Q: The target is an antitoxin Xre/MbcA/ParS-like toxin-binding domain-containing protein from Micrococcaceae, possibly just one domain of it.

Target sequence: MAVPAGPSDQHEAHDAARARSAEPIAALSRALESIDGDVSPQLARAVQARINVVKQIGREFGLLTESEAQAALGQGNATDLPYFGLQYRGETLYPGFLFERSPGGGAPMRVRPLLKDLKKIAGECGWDGQDIVVWMTSPTTWFADHGRPVDHLHEPAKVIAALTDQAGTQW

Starting nanobody, numbered sequentially along the chain: DVQLQASGGGSVQAGGSLRLSCVASQNVSIFKKVGWYRQVPGSQRERVALIFLGVAVYAGSVEGRFTISRDNAKNSIYLQMNNLKPEDSAVYYCRAASDSDYWGQGTQVTVSS

Backbone model:
């Protein structure tokens, strides 16, 4: 399925009048194609970049809807999860890397405990949850392997320290 | 594009068993979510079972009776349904998802009392 460059998306067959009519790429691309409400090219590129990140997360980690997240967590604590929700197609979607298996290895799953710390740091620095999600998936030299924070979730204290350094840096 | 082919439905007496199969046209391991859903005419499609991060989650009405599994070597997703009840009668749809959702065509399950 081809998507045109820039602010538009070409798969017009996806405009059917259903809940899926907000197909994220097609709906956003149509909004951007009607930029004659004068959306700047810079805004259009930024919106497309965010869409691309959401699609990559879906391919690499999966995305859970609110209903799926609730089913996966059961009665478990979800207090910090909403901060990290991505808005996409009129839904809130949660990257799969926000969750971990319970110690027993089965259901229910749980939200990674480090999210509380990341939320606190982000709030102090004016970052929203989507900013954190982008940061989590961006390579950085802060780690010796020059990898992404998401690749270091097995060592959460280092991820927390990395965000503290990179978001909270003041000279 | 990914195609999913569901099969294994049929008619069975209450208390019986059926095994549903869903074969994907691509390697099923690339999908982060796989599941089975069911729909009775006139109602919304409901989630029966889902695998995510290697963890299976079930609707309360089927827990303990149904088992979802995937077999990457056969590109297949299965639903083993035991101790079937008349209220399990529905069209069953498989689902596989990553950044996009794909659905099978459905297979009818009918449980007679």
């Amino acid at each position: 399925m081809a998507v045109p460059a820039g602010p538009s998306d070409q798969h017009e067959a996806h405009d059917a009048a259903r809940a899926r009519s907000a197909e994220p790429i097609a709906a956003l691309s149509r909004a951007l194609e009607s930029i004659d409400g004068d959306v700047s090219p810079q805004l259009a590129r930024a919106v497309q970049a965010r869409i691309n990140v959401v699609k990559q997360i879906g391919r690499e980690f999966g995305l859970l809807t609110e209903s799926e997240a609730q089913a996966a967590l059961g009665q478990g604590n979800a207090t910090d999860l909403p901060y990290f929700g991505l808005q996409y197609r009129g839904e809130t979607l949660y990257p799969g890397f926000l969750f971990e298996r319970s110690p027993g290895g089965g259901a229910p799953m749980r939200v990674r405990p480090l999210l509380k710390d990341l939320k606190k740091i982000a709030g102090e620095c004016g970052w929203d949850g989507q900013d954190i999600v982008v940061w989590m998936t961006s390579p950085t030299t802060w780690f010796a392997d020059h990898g992404r924070p998401v690749d270091h979730l097995h060592e959460p204290a280092k991820v927390i320290a990395a965000l503290t350094d990179q978001a909270g840096t003041q000279w | 594009d990914v195609q999913l082919q569901a099969s294994g439905g049929g008619s069975v007496q209450a208390g019986g068993s059926l095994r549903l199969s869903c074969v994907a046209s691509q390697n099923v391991s690339i999908f982060k979510k796989v599941g089975w859903y069911r729909q009775v005419p006139g109602s919304q499609r409901e989630r029966v079972a889902l695998i995510f991060l290697g963890v299976a989650v079930y609707a309360g009405s089927v827990e303990g009776r149904f088992t979802i599994s995937r077999d990457n070597a056969k590109n297949s997703i299965y639903l083993q349904m035991n101790n079937l009840k008349p209220e399990d009668s529905a069209v069953y749809y498989c689902r596989a998802a990553s950044d996009s959702d794909y659905w099978g065509q459905g297979t009818q399950v009918t449980v007679s009392s």

How does the binder sit?

A: Structures and binding effects throughout are computed by modelling, not measured. The binder's CDR1 lays K32 against target residues 60 to 62, while K33 forms a salt bridge with the target's helical E68. Binder R47, L50 and R95 also meet that glutamate. In CDR2, F52, L53 and V55 cover a largely nonpolar patch around target M109. In CDR3, D99 pairs with target R59.

Q: What does the first trial, G54R in CDR2, do?

A: It underperforms the starting design in silico. Both glycine and arginine only graze target R101, so the long side chain gains nothing. A positive charge near another arginine, or lost backbone freedom, may be the cost.

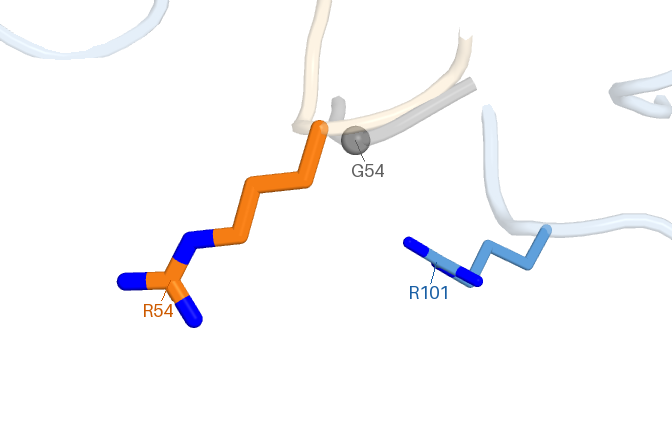
G54R near target R101, with the old side chain in gray, the new one in orange and target residues in blue. Dashes in these pictures mark polar contacts in a single prediction; some don't hold up in repeat predictions, and the text doesn't count them.

Q: And F52W/V55T, in the same loop?

A: The pair scores far below the start. Binder F52 originally rests on target G62, L64, G96 and M109, and V55 on R101, G106, A107 and M109. With a larger ring and a more polar neighbor, no reliable placement emerges, and the swaps cannot be judged separately.

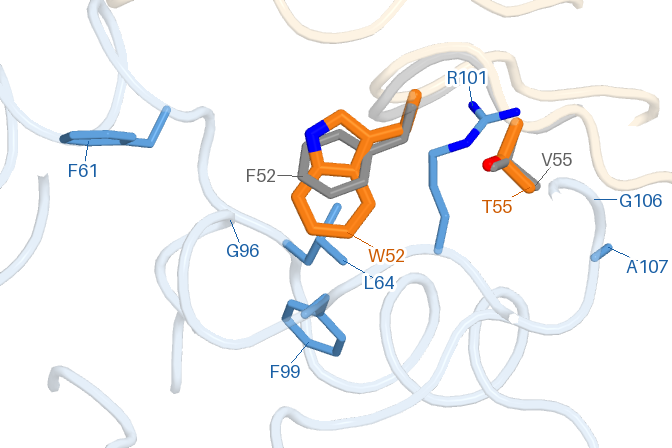
F52W/V55T overlaid on the earlier pose, near target L64, G96 and R101.

Q: What about D99S in CDR3?

A: It is predicted to bind more weakly. Aspartate lies against target K55 and R59, forming a salt bridge with the latter. Serine keeps only K55, probably being too short to span both.

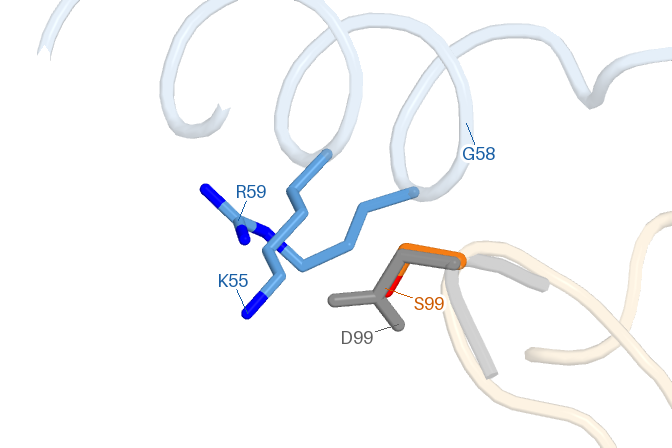
D99S beside target K55, G58 and R59.

Q: How does K32R/K33V fare in CDR1?

A: It scores about level with the start, which remains the running best. Binder R32 keeps the lysine's packing and adds hydrogen bonds to the target backbone at R59 and E60. V33 gives up the salt bridge to target E68 and the hydrogen bond to L63's backbone. The pose shifts, and binder Y37 reaches E68, so gains may offset losses.

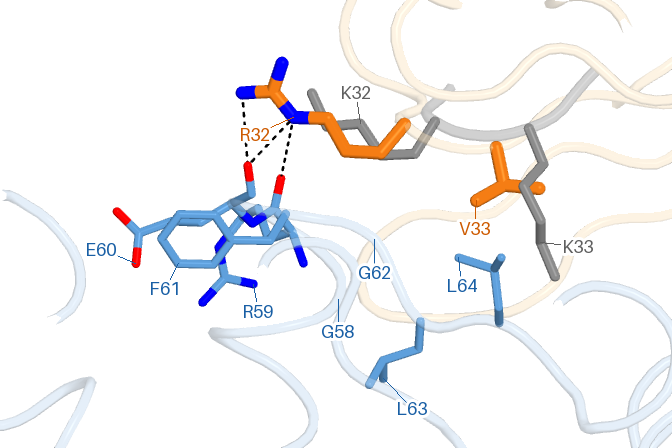
K32R/K33V along target residues G58 to L64.

Q: What comes of R95K/S98T in CDR3?

A: This pair outperforms the start in silico and becomes the running best. K95 preserves the salt bridge to target E68, and T98, with its extra methyl, packs against target R59, which serine only brushes. Binder Y37 gains a hydrogen bond to E68, while D99 leaves R59 for one to target Y88. This trial alone cannot divide the credit.

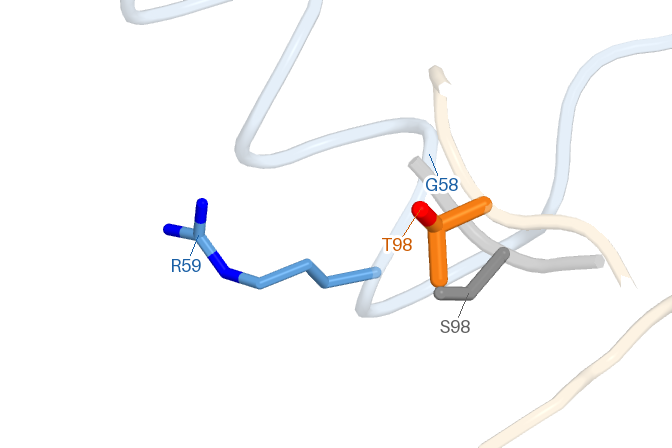
S98T next to target G58 and R59.

Q: With those carried forward, what does L53F do?

A: It is predicted to be severely damaging. The CDR2 leucine nestles against target F99 and M109, with a backbone hydrogen bond to R101. Phenylalanine touches G96 and M109 but loses F99 and that bond, and binder K33 slips off target L64. The rigid ring seems to fit this spot poorly.

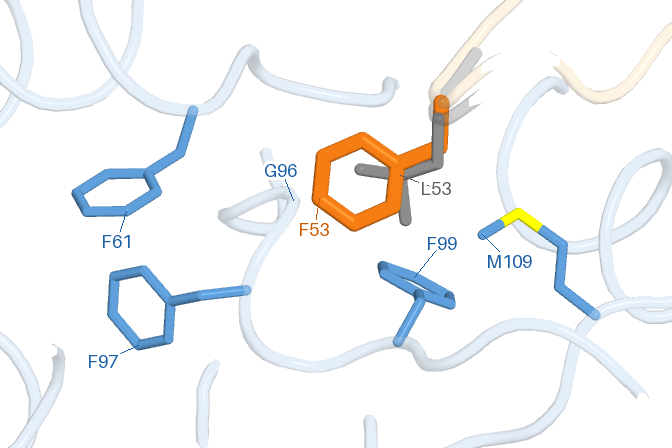
L53F among target F61, G96, F99 and M109.

Q: And L50I/L53Y?

A: It is expected to be a much weaker binder. I50 lies against target E68 as leucine does. Y53 keeps the backbone bond to target R101 and adds one to F61's backbone, but trades F99 and M109 for F61 and G96. Binder D99 also returns from target Y88 to R59. A ring at 53 is again the suspect, though it is not isolated here.

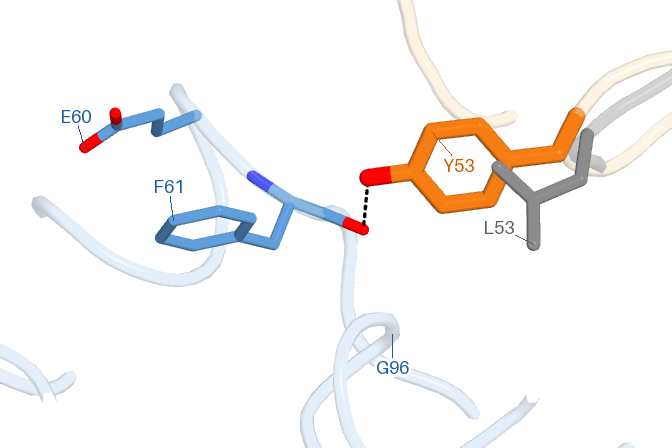
L53Y near target E60, F61 and G96, with the old binder overlaid on the new pose.

Q: What happens with F52W alone?

A: It scores far below the running best. Phenylalanine's seat among target G62, L64, G96 and M109 gives way to no dependable pose. Tryptophan may be too bulky there, and it could account for the earlier F52W/V55T result by itself.

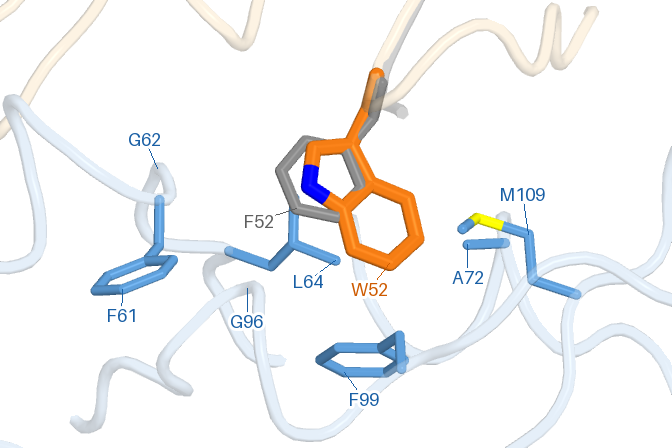
F52W superimposed on the earlier pose, among target G62, L64, G96 and M109.

Q: How about F52Y/T98W?

A: It underperforms by a wide margin in silico. The binder's position is uncertain, so there are no new contacts to read. Tyrosine would bring a hydroxyl into F52's nonpolar seat, and tryptophan much more bulk beside target R59. Either could be responsible.

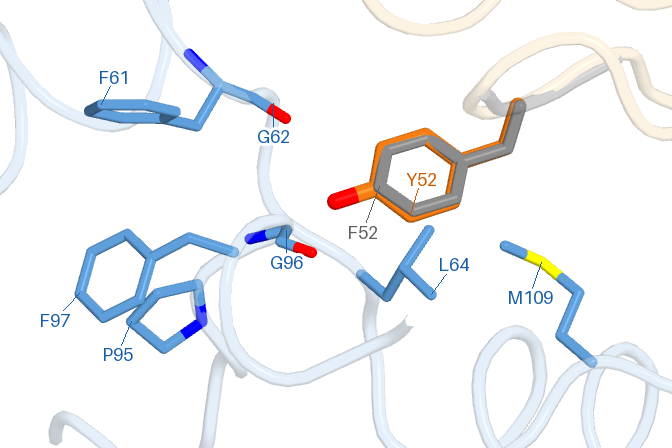
F52Y placed on the earlier pose, near target G62, L64, G96 and M109.

Q: What does the reversal K95R show?

A: It is predicted to bind more weakly, so K95 stays. Both residues form the salt bridge with target E68, but with arginine the hydrogen bonds from binder Y37 to E68 and binder D99 to target Y88 disappear. This isolates a benefit from lysine, whose smaller tip perhaps leaves room for Y37.

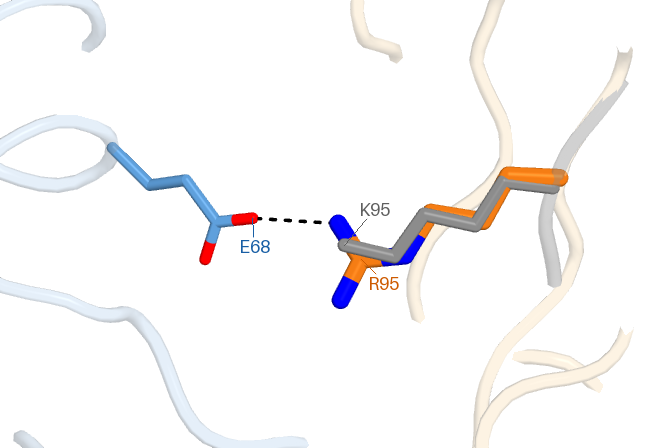
K95R beside target E68.

Q: What about L50F/A56V in CDR2?

A: The pair is predicted to be advantageous and joins the running best. F50 packs against target E68, as leucine does, and V56 skims target A107, as alanine does. Binder K33 even loses its contact with target L64. Larger nonpolar side chains might fill space better, but the contacts explain little and single out neither swap.

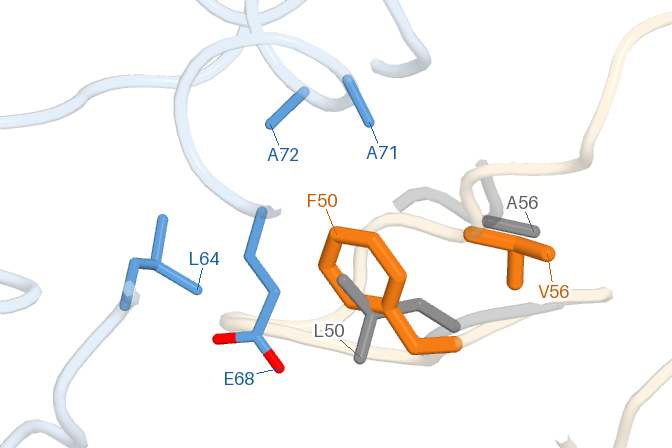
L50F/A56V with target L64, E68, A71 and A72.

Q: And F52M/D99Q on that background?

A: It scores below the running best. Flexible M52 keeps target G62, L64 and M109 and adds L63, but loses G96. Q99 still lies against target K55 and Y88, without aspartate's hydrogen bond to Y88. Either loss could outweigh the packing gained nearby.

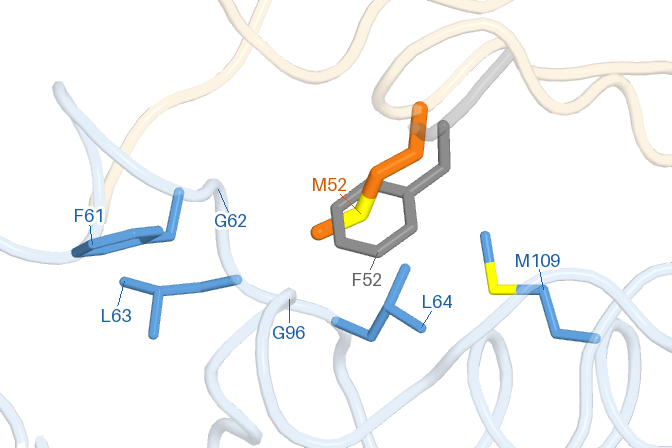
F52M among target G62, L63, L64, G96 and M109.

Q: How does K32R/T98R do?

A: It is expected to be a far weaker binder. R32 again hydrogen bonds to the target backbone at R59 and E60. R98 replaces threonine's neutral contact with a positive charge close to target R59, and binder D99 moves from target Y88 back to R59. Repulsion is the likelier cause, since R32 appears earlier in a tolerated pair.

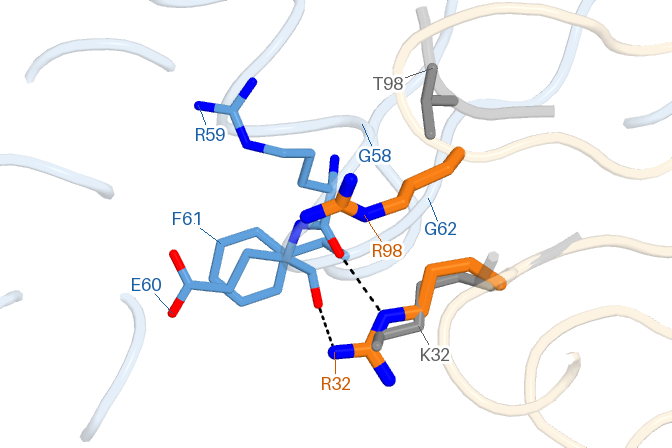
K32R/T98R along target residues G58 to G62.

Q: What follows from F50L/F52L?

A: This pair is predicted to be heavily damaging. It removes one ring from against target E68 and another from the patch around L64 and M109. No convincing arrangement remains, so neither loss can be weighed separately.

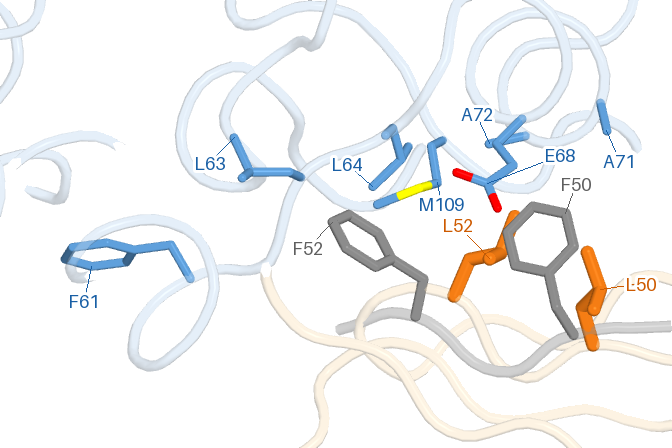
F50L/F52L with target L64, E68 and M109.

Q: And F52L alone?

A: It also falls far below the running best in silico. Leucine retains target L64 and M109 but loses G62 and G96. Glycines leave backbone exposed, which a flat ring can probably cover better than a shorter, branched side chain.

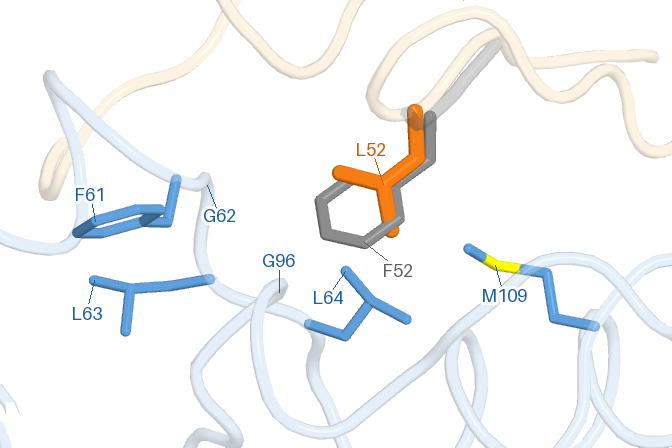
F52L amid target G62, L64, G96 and M109.

Q: What does D99Y do in CDR3?

A: It is predicted to bind more tightly and becomes the running best. Aspartate touches target K55 and Y88, hydrogen bonding to the latter. Tyrosine gives up that bond but packs against K55, R59 and Y88 together. Binder F52 also gains target L63, and V55 and V57 reach target P108. Taken with D99S, this suggests that reach matters more than negative charge, and an aromatic face suits lysine and arginine neighbors.

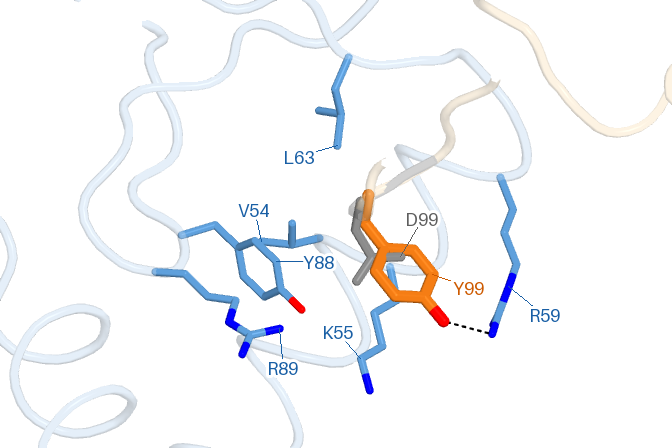
D99Y among target K55, R59 and Y88.

Q: How about K32W/F52M?

A: It scores far below the running best, with no trustworthy pose. The swaps disturb both K32's contact with target residues 60 to 62 and F52's seat next door. M52 holds a pose in its earlier pairing, which casts suspicion on bulky W32, though the background differs.

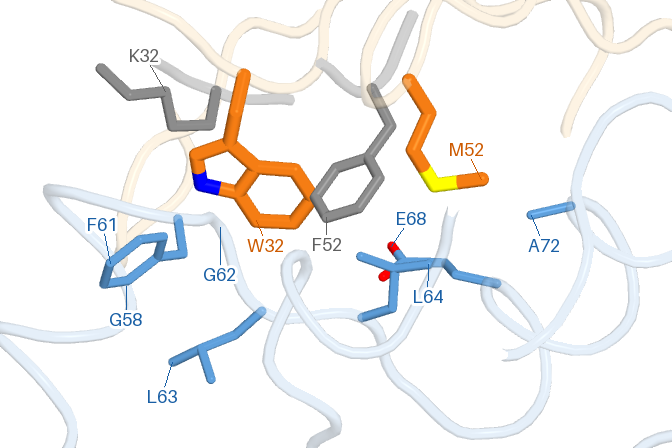
K32W/F52M with target F61, G62, L63 and L64.

Q: And K33Q/V56Y?

A: It is predicted to bind more weakly. Neutral Q33 hydrogen bonds to target E68 but lacks lysine's salt bridge and its bond to the L63 backbone. Y56, like valine, hardly meets target P108. The lost charge may matter, but the tolerated K32R/K33V pair lacks it too, so the cause is uncertain.

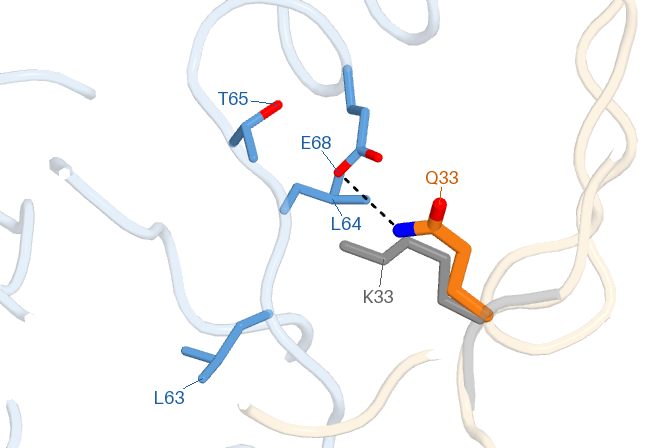
K33Q near target L63, L64, T65 and E68.

Q: Which design comes out best overall?

A: The one carrying L50F/A56V/R95K/S98T/D99Y, which far outperforms the start in silico and has a confidently predicted interface.

Final sequence: DVQLQASGGGSVQAGGSLRLSCVASQNVSIFKKVGWYRQVPGSQRERVAFIFLGVVVYAGSVEGRFTISRDNAKNSIYLQMNNLKPEDSAVYYCKAATYSDYWGQGTQVTVSS

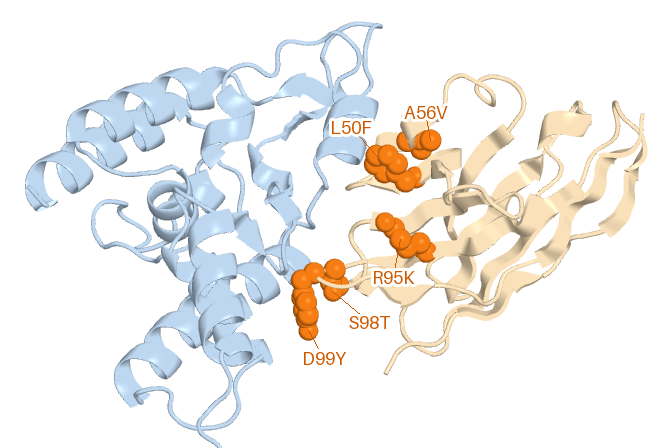
The final complex, with the target in pale blue, the binder in pale orange and side chains that differ from the start as orange spheres.

Q: What does this target want from a binder?

A: The predictions favor phenylalanine at binder position 52, covering target G62, L63, L64, G96 and M109. Leucine at 53 and glycine at 54 beat the alternatives tried, while valines at 55 and 57 pack around target P108.

Around target E68, they favor a polar network, with lysine rather than arginine at binder position 95, supported by K33, Y37 and R47. Binder F50 packs alongside, though its benefit is seen only together with V56. Binder K32 lies along target residues 60 to 62, where arginine may also serve.

At target K55, R59 and Y88, they favor tyrosine at binder position 99, with small, neutral T98 beside it.

They argue against replacing F52, putting a ring at 53 or arginine at 54, or shortening 99 to serine. On evidence from paired swaps only, they also discourage tryptophan at 32 or 98 and a positive charge at 98 facing target R59.